A methionine on a surface loop stands out at this site, a flexible, nonpolar side chain among mostly polar neighbours. The target is an OmpA/MotB domain protein from Bacteroidales, and the binder is an 80-residue minibinder. All structures and outcomes here are computed, and none has been tested experimentally.

Target sequence: MANNKIKVTGRAQNSTALGIVHAYIQMFPKTTLADLRRAFPNDIAPDKGVDELFLPVAEAEARNAKSDMSLYFVKGERPLNLADGTKIALSQIWTAKSLANLVAVAEKIGIEAETNKDSGKNFNASGFFIEYLNGWKPDAPKKGCLGMLALLTMVGGGAAWWLIG

Starting binder: SIEKEFQKKVENLKSAFVKYADYAKKKGLDLDEKIVGIFLKGILKLFEMADKHGIKDKKELRKFAKFFYKTVNGQSLDDD

Here is the predicted structure of the unmutated complex.
């Protein structure tokens, strides 16, 4: 029985899945690849064409290169940077069913998720939006503590100034 | 020729997937996981065939693979 801590909204099924894993890493910032595979076993997405949900980025890039299909999230800011320095890629093939399986697992640990391209939310470049619920917030990232403060200052200062006038 | 046979296989697989996807859309059904897996495996085998036989004209296969990928993920063709 978990209080909901994070809500993920995705533009599409695959970006929703990526957002869920990002939310999990925010909850458990010391997670390893082995921990991810334990939390999100391959049985979630029993597609016979993609056997692993998570691969090291180099292996995932090799898989993508043979087919012009984007089988794994390897581009831009989409790879997952784990605390131990490991850079990994999530599978990009997410049917409605396999996403529903992932959502069911995520709900047990306090992550809500939905796919809604018309939500009006400001999706990031990876296609998802994260909200914190019920007073929960992530631990301050080492470097991101100063970045988080700068972001809040820039948004608050700029928006408040023009909105008040 | 092997190139003509390749292009025929691509067109046949594409036609079958388009018919399936249209059927599912008309019926309001989600795509079935096993059927999606069969098509994905078929696409990957066609890329492998092209590589094995030195087939350079993969334009139609690439277009189909992109359409398949976006259809399965519930994306428009504009998304990535």
């Amino acid at each position: 029985m978990a209080n909901n801590k994070i809500k993920v909204t995705g533009r599409a099924q695959n970006s929703t899945a990526l957002g869920i894993v990002h939310a999990y890493i925010q909850m458990f910032p010391k997670t390893t690849l082995a921990d991810l595979r334990r939390a999100f076993p391959n049985d979630i997405a029993p597609d016979k064409g993609v056997d692993e949900l998570f691969l090291p980025v180099a292996e995932a890039e090799a898989r993508n290169a043979k087919s012009d299909m984007s089988l794994y999230f390897v581009k831009g800011e989409r790879p997952l940077n784990l605390a131990d320095g490991t850079k990994i890629a999530l599978s990009q093939i997410w049917t409605a069913k396999s996403l529903a399986n992932l959502v069911a697992v995520a709900e047990k640990i306090g992550i809500e998720a939905e796919t809604n391209k018309d939500s009006g939310k400001n999706f990031n470049a990876s296609g998802f939006f994260i909200e914190y619920l019920n007073g929960w917030k992530p631990d301050a990232p080492k470097k991101g503590c100063l970045g988080m403060l700068a972001l809040l200052t820039m948004v608050g200062g700029g928006a408040a100034w023009w909105l008040i006038g | 020729s092997i190139e003509k046979e390749f292009q025929k296989k691509v067109e046949n697989l594409k036609s079958a997937f388009v018919k399936y996807a249209d059927y599912a859309k008309k019926k309001g059904l989600d795509l079935d996981e096993k059927i999606v897996g069969i098509f994905l495996k078929g696409i990957l085998k066609l890329f492998e065939m092209a590589d094995k036989h030195g087939i350079k004209d993969k334009k139609e296969l690439r277009k189909f693979a992109k359409f398949f990928y976006k259809t399965v993920n519930g994306q428009s063709l504009d998304d990535d």

That methionine is the target's Met69, which the binder's second and third helices initially contact through Leu40, Ile43, Leu44, Phe68 and Tyr69. The binder's Glu33, Val36 and Val72 meet the target's Thr95. Every mutation is in the binder and is made on the working design, the best one so far.

## Design 1: positions 33 and 51

Is binding better after Glu33→Asp and Asp51→Asn, or not?

Prediction: Better, yes. In helix 2, the shorter Asp33 keeps glutamate's hydrogen bond to target Thr95 and its packing against Thr95 and Lys97. Asn51 sheds a negative charge and grazes target Lys66, where Asp51 has no steady contact. These small shifts don't explain the gain or single out either mutation. Both enter the working design.

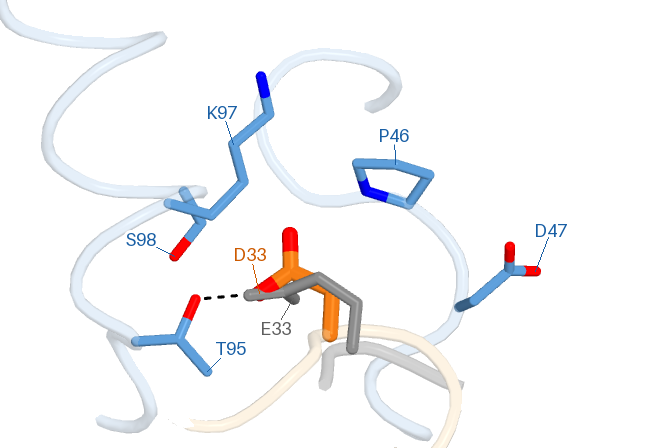
Glu33→Asp near target Thr95 and Lys97, with the old side chain gray, the new one orange and target residues blue. Throughout, dashed lines are the polar contacts of just the one model drawn; some don't hold up in repeat predictions, and the text doesn't count them.

## Design 2: positions 40 and 47

Does the variant with Leu40→Arg and Phe47→Leu gain or lose affinity?

Prediction: It loses a great deal. Before the change, Leu40 rests against target Gly49 and Met69, and Phe47 against Ser67, Asp68 and Met69. Afterwards the binder cannot be placed reliably. A charged arginine plausibly suits the methionine poorly, but the two helix 2 mutations cannot be judged separately.

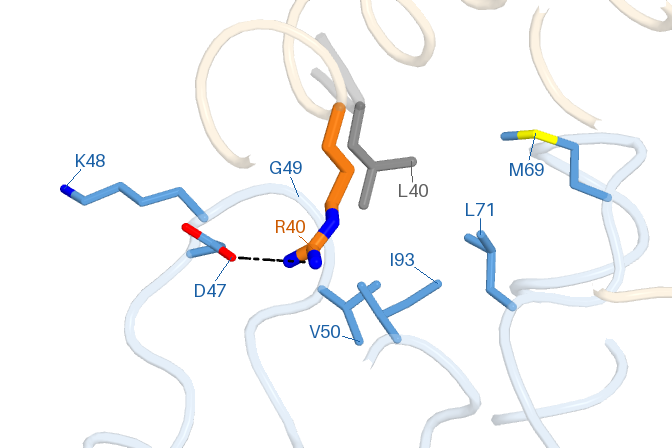
Leu40→Arg with target Gly49, Met69 and Leu71.

## Design 3: positions 30 and 72

Do Asp30→Glu and Val72→Glu leave affinity intact?

Prediction: No, it drops sharply. Loop residue 30 loses its contact with target Ala96. In helix 3, Glu72 still touches target Thr95 but lacks valine's backbone hydrogen bond to Gln13, and binder Asn73 loses its own bond to Gln13. A long, charged side chain may unseat this helix end, though either mutation could contribute.

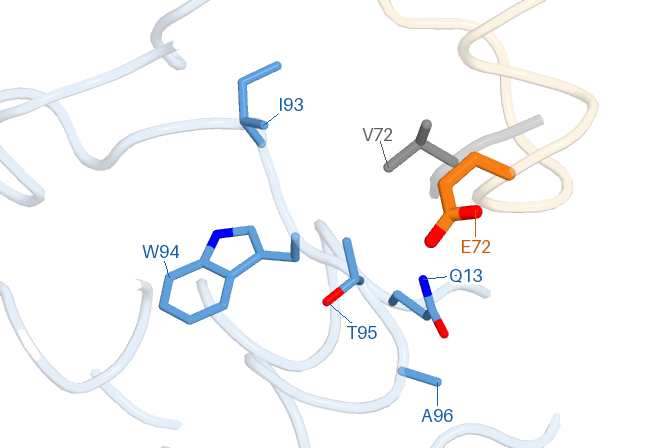
Val72→Glu with target Gln13, Trp94 and Thr95.

## Design 4: position 37

Claim: Gly37→Ser makes a better binder than the working design. Agree or disagree?

Prediction: Disagree; it's about equal. Gly37, in helix 2, shares a backbone hydrogen bond with target Asp47, whereas serine only brushes the loop from Asp47 to Gly49. That bond appears dispensable, and glycine stays.

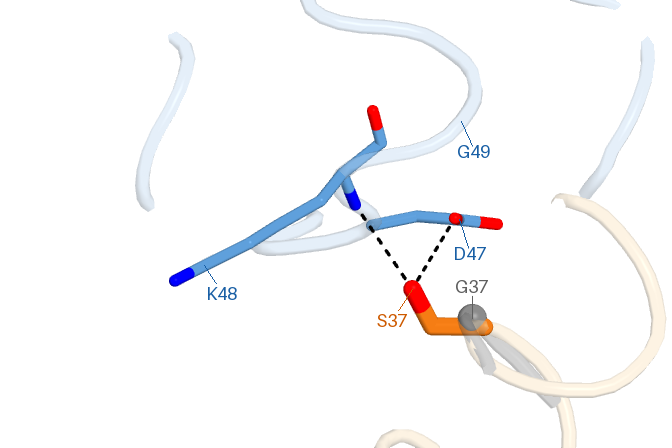
Gly37→Ser beside target Asp47, Lys48 and Gly49.

## Design 5: positions 76 and 79

Is Ser76→Leu with Asp79→Asn an upgrade for binding?

Prediction: No, it's a sideways move. In the binder's tail, Ser76 skims target Ala12 and Asn14, and Asp79 skims target Lys75. Neither replacement finds a steady partner, so there is probably little to gain or lose. Neither is kept.

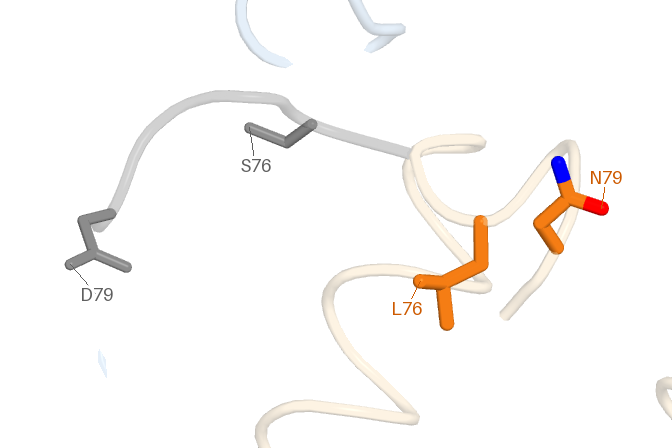
Ser76→Leu and Asp79→Asn, with the old binder laid onto the new pose and no target residue close enough to draw.

## Design 6: position 33

Does binding improve after Asp33→Pro?

Prediction: No, it's worse. Proline still touches target Lys97 but gives up aspartate's hydrogen bond and packing with Thr95. Binder Lys34 and Gly37 also lose touch with target Asp47. Proline's ring restricts the backbone and may distort this part of helix 2.

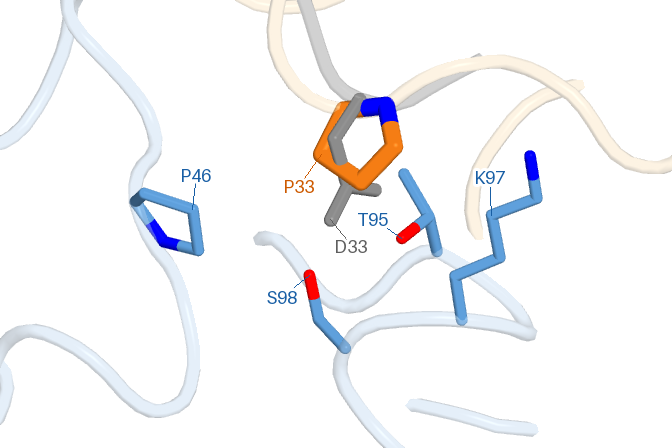
Asp33→Pro with target Pro46, Thr95 and Lys97.

## Design 7: positions 73 and 75

Do Asn73→Gly and Gln75→Met raise or lower affinity?

Prediction: They lower it. Asn73, at the end of helix 3, packs against target Asn14 and hydrogen-bonds to the backbone of Gln13, Gln92 and Trp94. Glycine, with no side chain, keeps only the Gln13 bond. Met75 settles against target Asn14 and Phe73, where glutamine only grazes Ala12 and Lys117. The missing amide is a likely cause, though it is not isolated here.

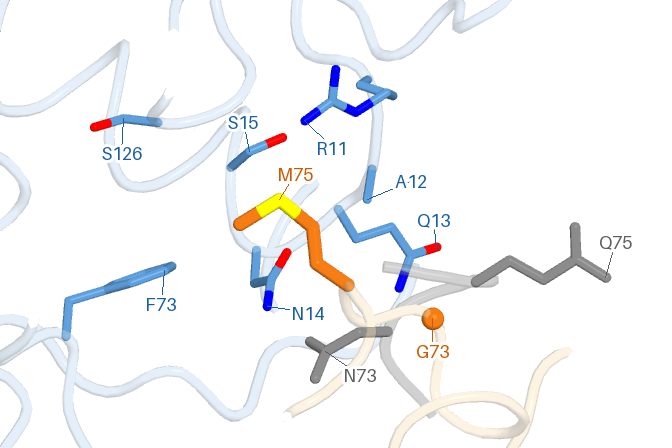
Asn73→Gly and Gln75→Met with target Gln13, Asn14 and Phe73.

## Design 8: position 76

Does Ser76→Asn leave affinity intact?

Prediction: Yes, it is essentially unchanged. Serine's faint contact with target Ala12 and Asn14 disappears, and asparagine makes no lasting one. Like leucine, it seems to matter little in this tail position. Serine stays.

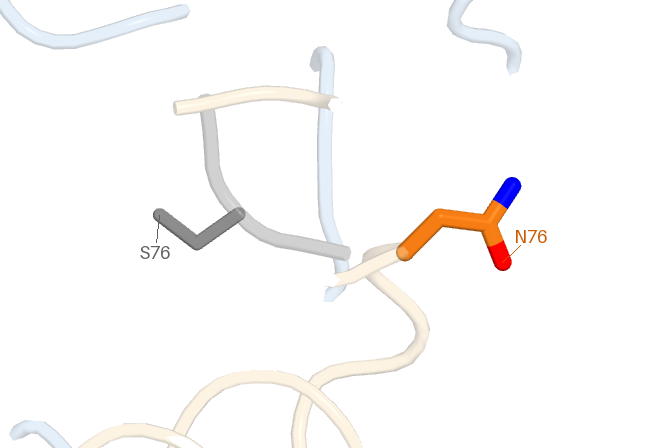
Ser76→Asn, with the old binder laid onto the new pose and no target residue near enough to show.

## Design 9: position 72

Claim: the Val72→Asn variant outperforms the working design. Agree or disagree?

Prediction: Disagree; it binds worse. The backbone hydrogen bond to target Gln13 survives, but the packing against Thr95 goes. Valine's compact, nonpolar branch probably fits against the threonine better than a polar amide does.

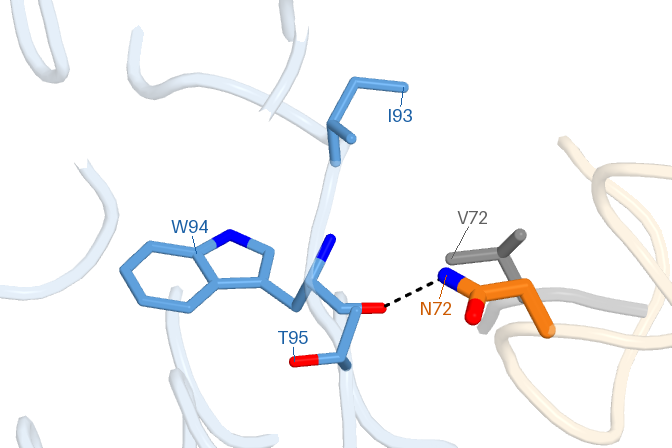
Val72→Asn with target Ile93, Trp94 and Thr95.

## Design 10: position 73

Is Asn73→Trp an upgrade for binding?

Prediction: No, it's a downgrade. Tryptophan lies against target Asn14 and Gln92 but loses asparagine's hydrogen bonds to the Gln13, Gln92 and Trp94 backbone. Binder Val72 also slips off target Thr95. Exposed backbone groups need well-placed polar partners, and a large ring appears a poor substitute.

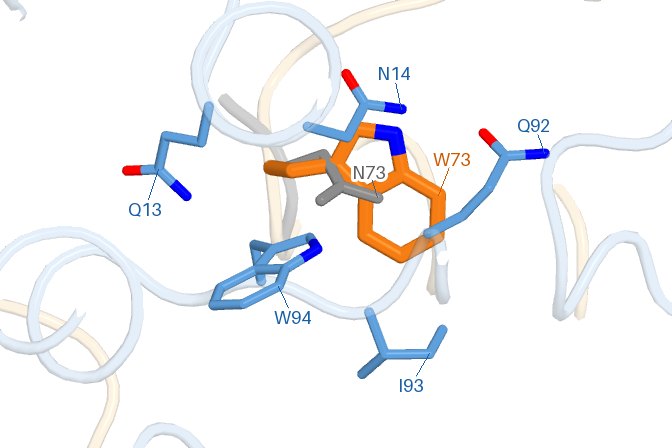
Asn73→Trp with target Asn14, Gln92 and Trp94.

## Design 11: positions 34 and 77

Is binding better after Lys34→Asn and Leu77→Asp?

Prediction: Not better; about the same. Lys34 in helix 2 leans on target Asp47, which the shorter asparagine hardly reaches. In the tail, Asp77 loses leucine's glancing contact with target Arg11. Both contacts seem peripheral, and the working design stands.

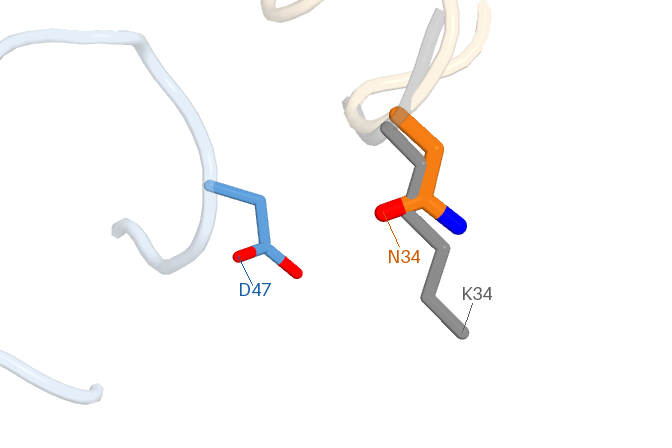
Lys34→Asn beside target Asp47.

## Design 12: positions 72 and 73

Does the variant with Val72→Ser and Asn73→Arg gain or lose affinity?

Prediction: It loses heavily. Ser72 keeps neither the bond to target Gln13 nor the packing against Thr95. Arg73 forms a salt bridge with target Asp47 and still bonds to the Trp94 backbone, but leaves Gln13, Asn14 and Gln92. Binder Asp30, Lys34 and Val36 lose contacts too, suggesting a wider shift that the salt bridge cannot repay.

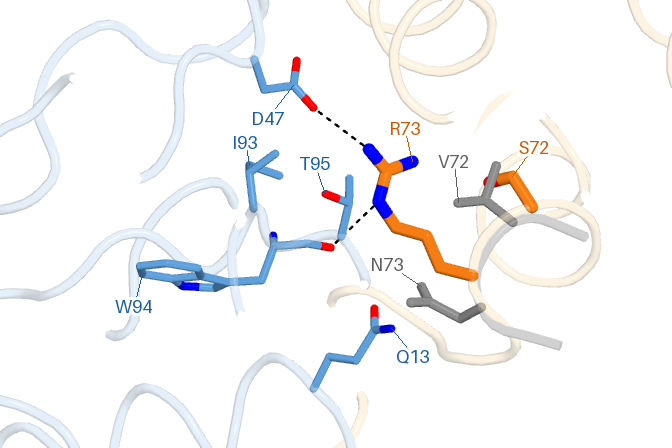
Val72→Ser and Asn73→Arg with target Gln13, Asp47, Trp94 and Thr95, the old binder laid onto the new pose.

## Design 13: positions 47 and 65

Do Phe47→Ser and Ala65→Gly leave affinity intact?

Prediction: It actually increases. Phenylalanine only packs against target Ser67, Asp68 and Met69, while Ser47 hydrogen-bonds to Asp68 and to the backbone of Lys66 and Ser67. In helix 3, Gly65 retains just a trace of alanine's contact with target Met69. Binder Leu44 now meets target Ser67, and binder Lys58 packs against Asp68. A small hydroxyl may suit this polar stretch better than a ring, though the credit belongs to the pair. Both join the working design.

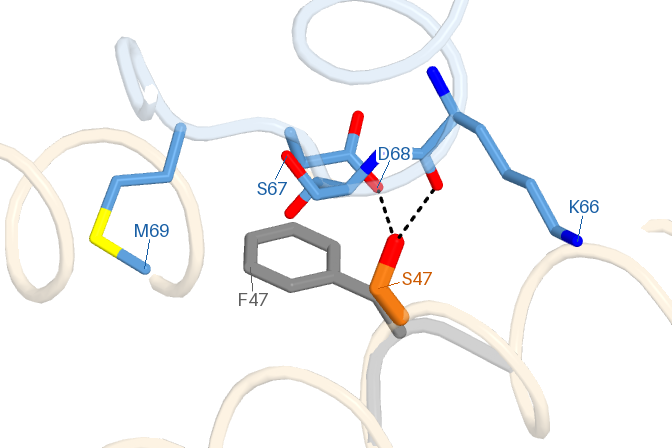
Phe47→Ser with target Lys66, Ser67, Asp68 and Met69.

## Design 14: position 72

Claim: Val72→Tyr makes a better binder. Agree or disagree?

Prediction: Disagree; it binds far worse. Tyrosine keeps the backbone bond to target Gln13 but trades Thr95 for Ile93 and Trp94. Next door, binder Asn73 loses its bonds to the target's Gln92 and Trp94 backbone. The ring probably crowds its neighbour out of position.

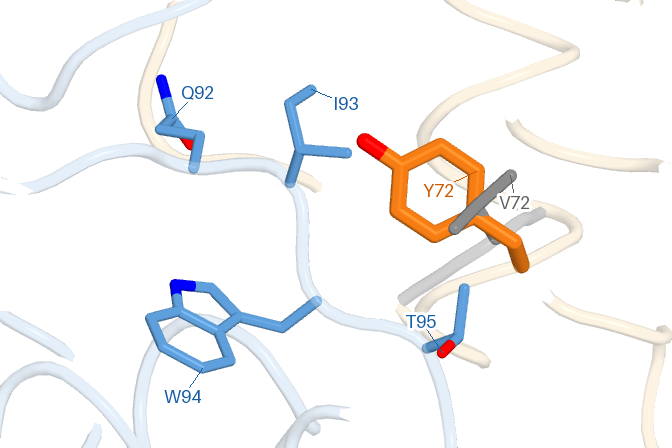
Val72→Tyr with target Gln92, Ile93, Trp94 and Thr95.

## Design 15: position 69

Is Tyr69→Ile an upgrade over the working design?

Prediction: Yes, it's an upgrade. Tyrosine, in helix 3, touches target Met69 and Ser70, and isoleucine touches only the methionine. Binder Ser47 and Asn51 also lose hydrogen bonds to the target's Ser67 and Lys66 backbone, respectively. The contacts don't explain the gain, although a smaller aliphatic side chain may sit more comfortably against methionine. Ile69 is carried forward.

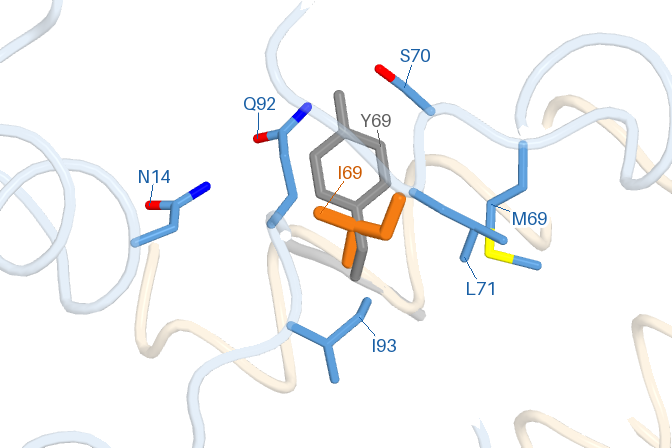
Tyr69→Ile with target Met69, Ser70 and Leu71.

## Design 16: positions 33 and 79

Is binding better after Asp33→Tyr and Asp79→Val, or not?

Prediction: Not better; about unchanged. Tyr33 loses the hydrogen bond to target Thr95 but still packs against Thr95 and Lys97, and adds Pro46. In the tail, Val79 drops a faint contact with target Lys117. Broader packing may offset the lost bond. Neither mutation is kept.

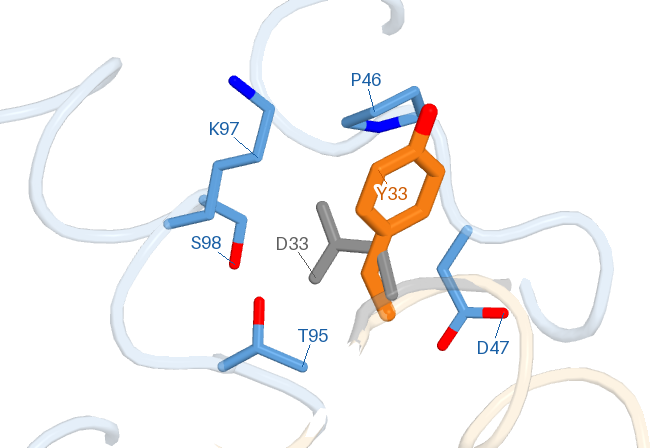
Asp33→Tyr with target Pro46, Thr95 and Lys97.

## What the target asks of a binder

The best overall is design 15, which carries Glu33→Asp, Asp51→Asn, Phe47→Ser, Ala65→Gly and Tyr69→Ile. It is predicted to bind far better than the starting binder, with a confidently modelled interface.

Final binder: SIEKEFQKKVENLKSAFVKYADYAKKKGLDLDDKIVGIFLKGILKLSEMANKHGIKDKKELRKFGKFFIKTVNGQSLDDD

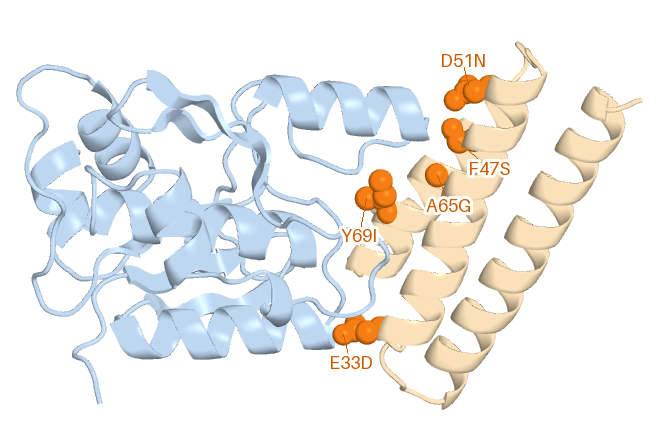
The final complex, with the target pale blue, the binder pale orange and side chains that differ from the start as orange spheres.

The predictions favor a compact, nonpolar valine at binder position 72, against target Thr95, and an asparagine at 73 to hydrogen-bond with the target backbone around Gln13, Asn14, Gln92 and Trp94. Every design that alters either fares worse. Position 33 appears to need a side chain that packs against Thr95, with aspartate or tyrosine serving and proline disfavored.

Around target Met69, the favored design places aliphatic side chains at binder positions 40, 43 and 69. It meets the polar stretch from target Lys66 to Asp68 with Ser47, introduced together with Gly65, while binder Lys58 and Arg62 form salt bridges with Asp68. The tail substitutions at 76, 77 and 79 make little predicted difference. The predictions argue against bulky or polar replacements at 72, losing the amide at 73, and pairing arginine at 40 with leucine at 47.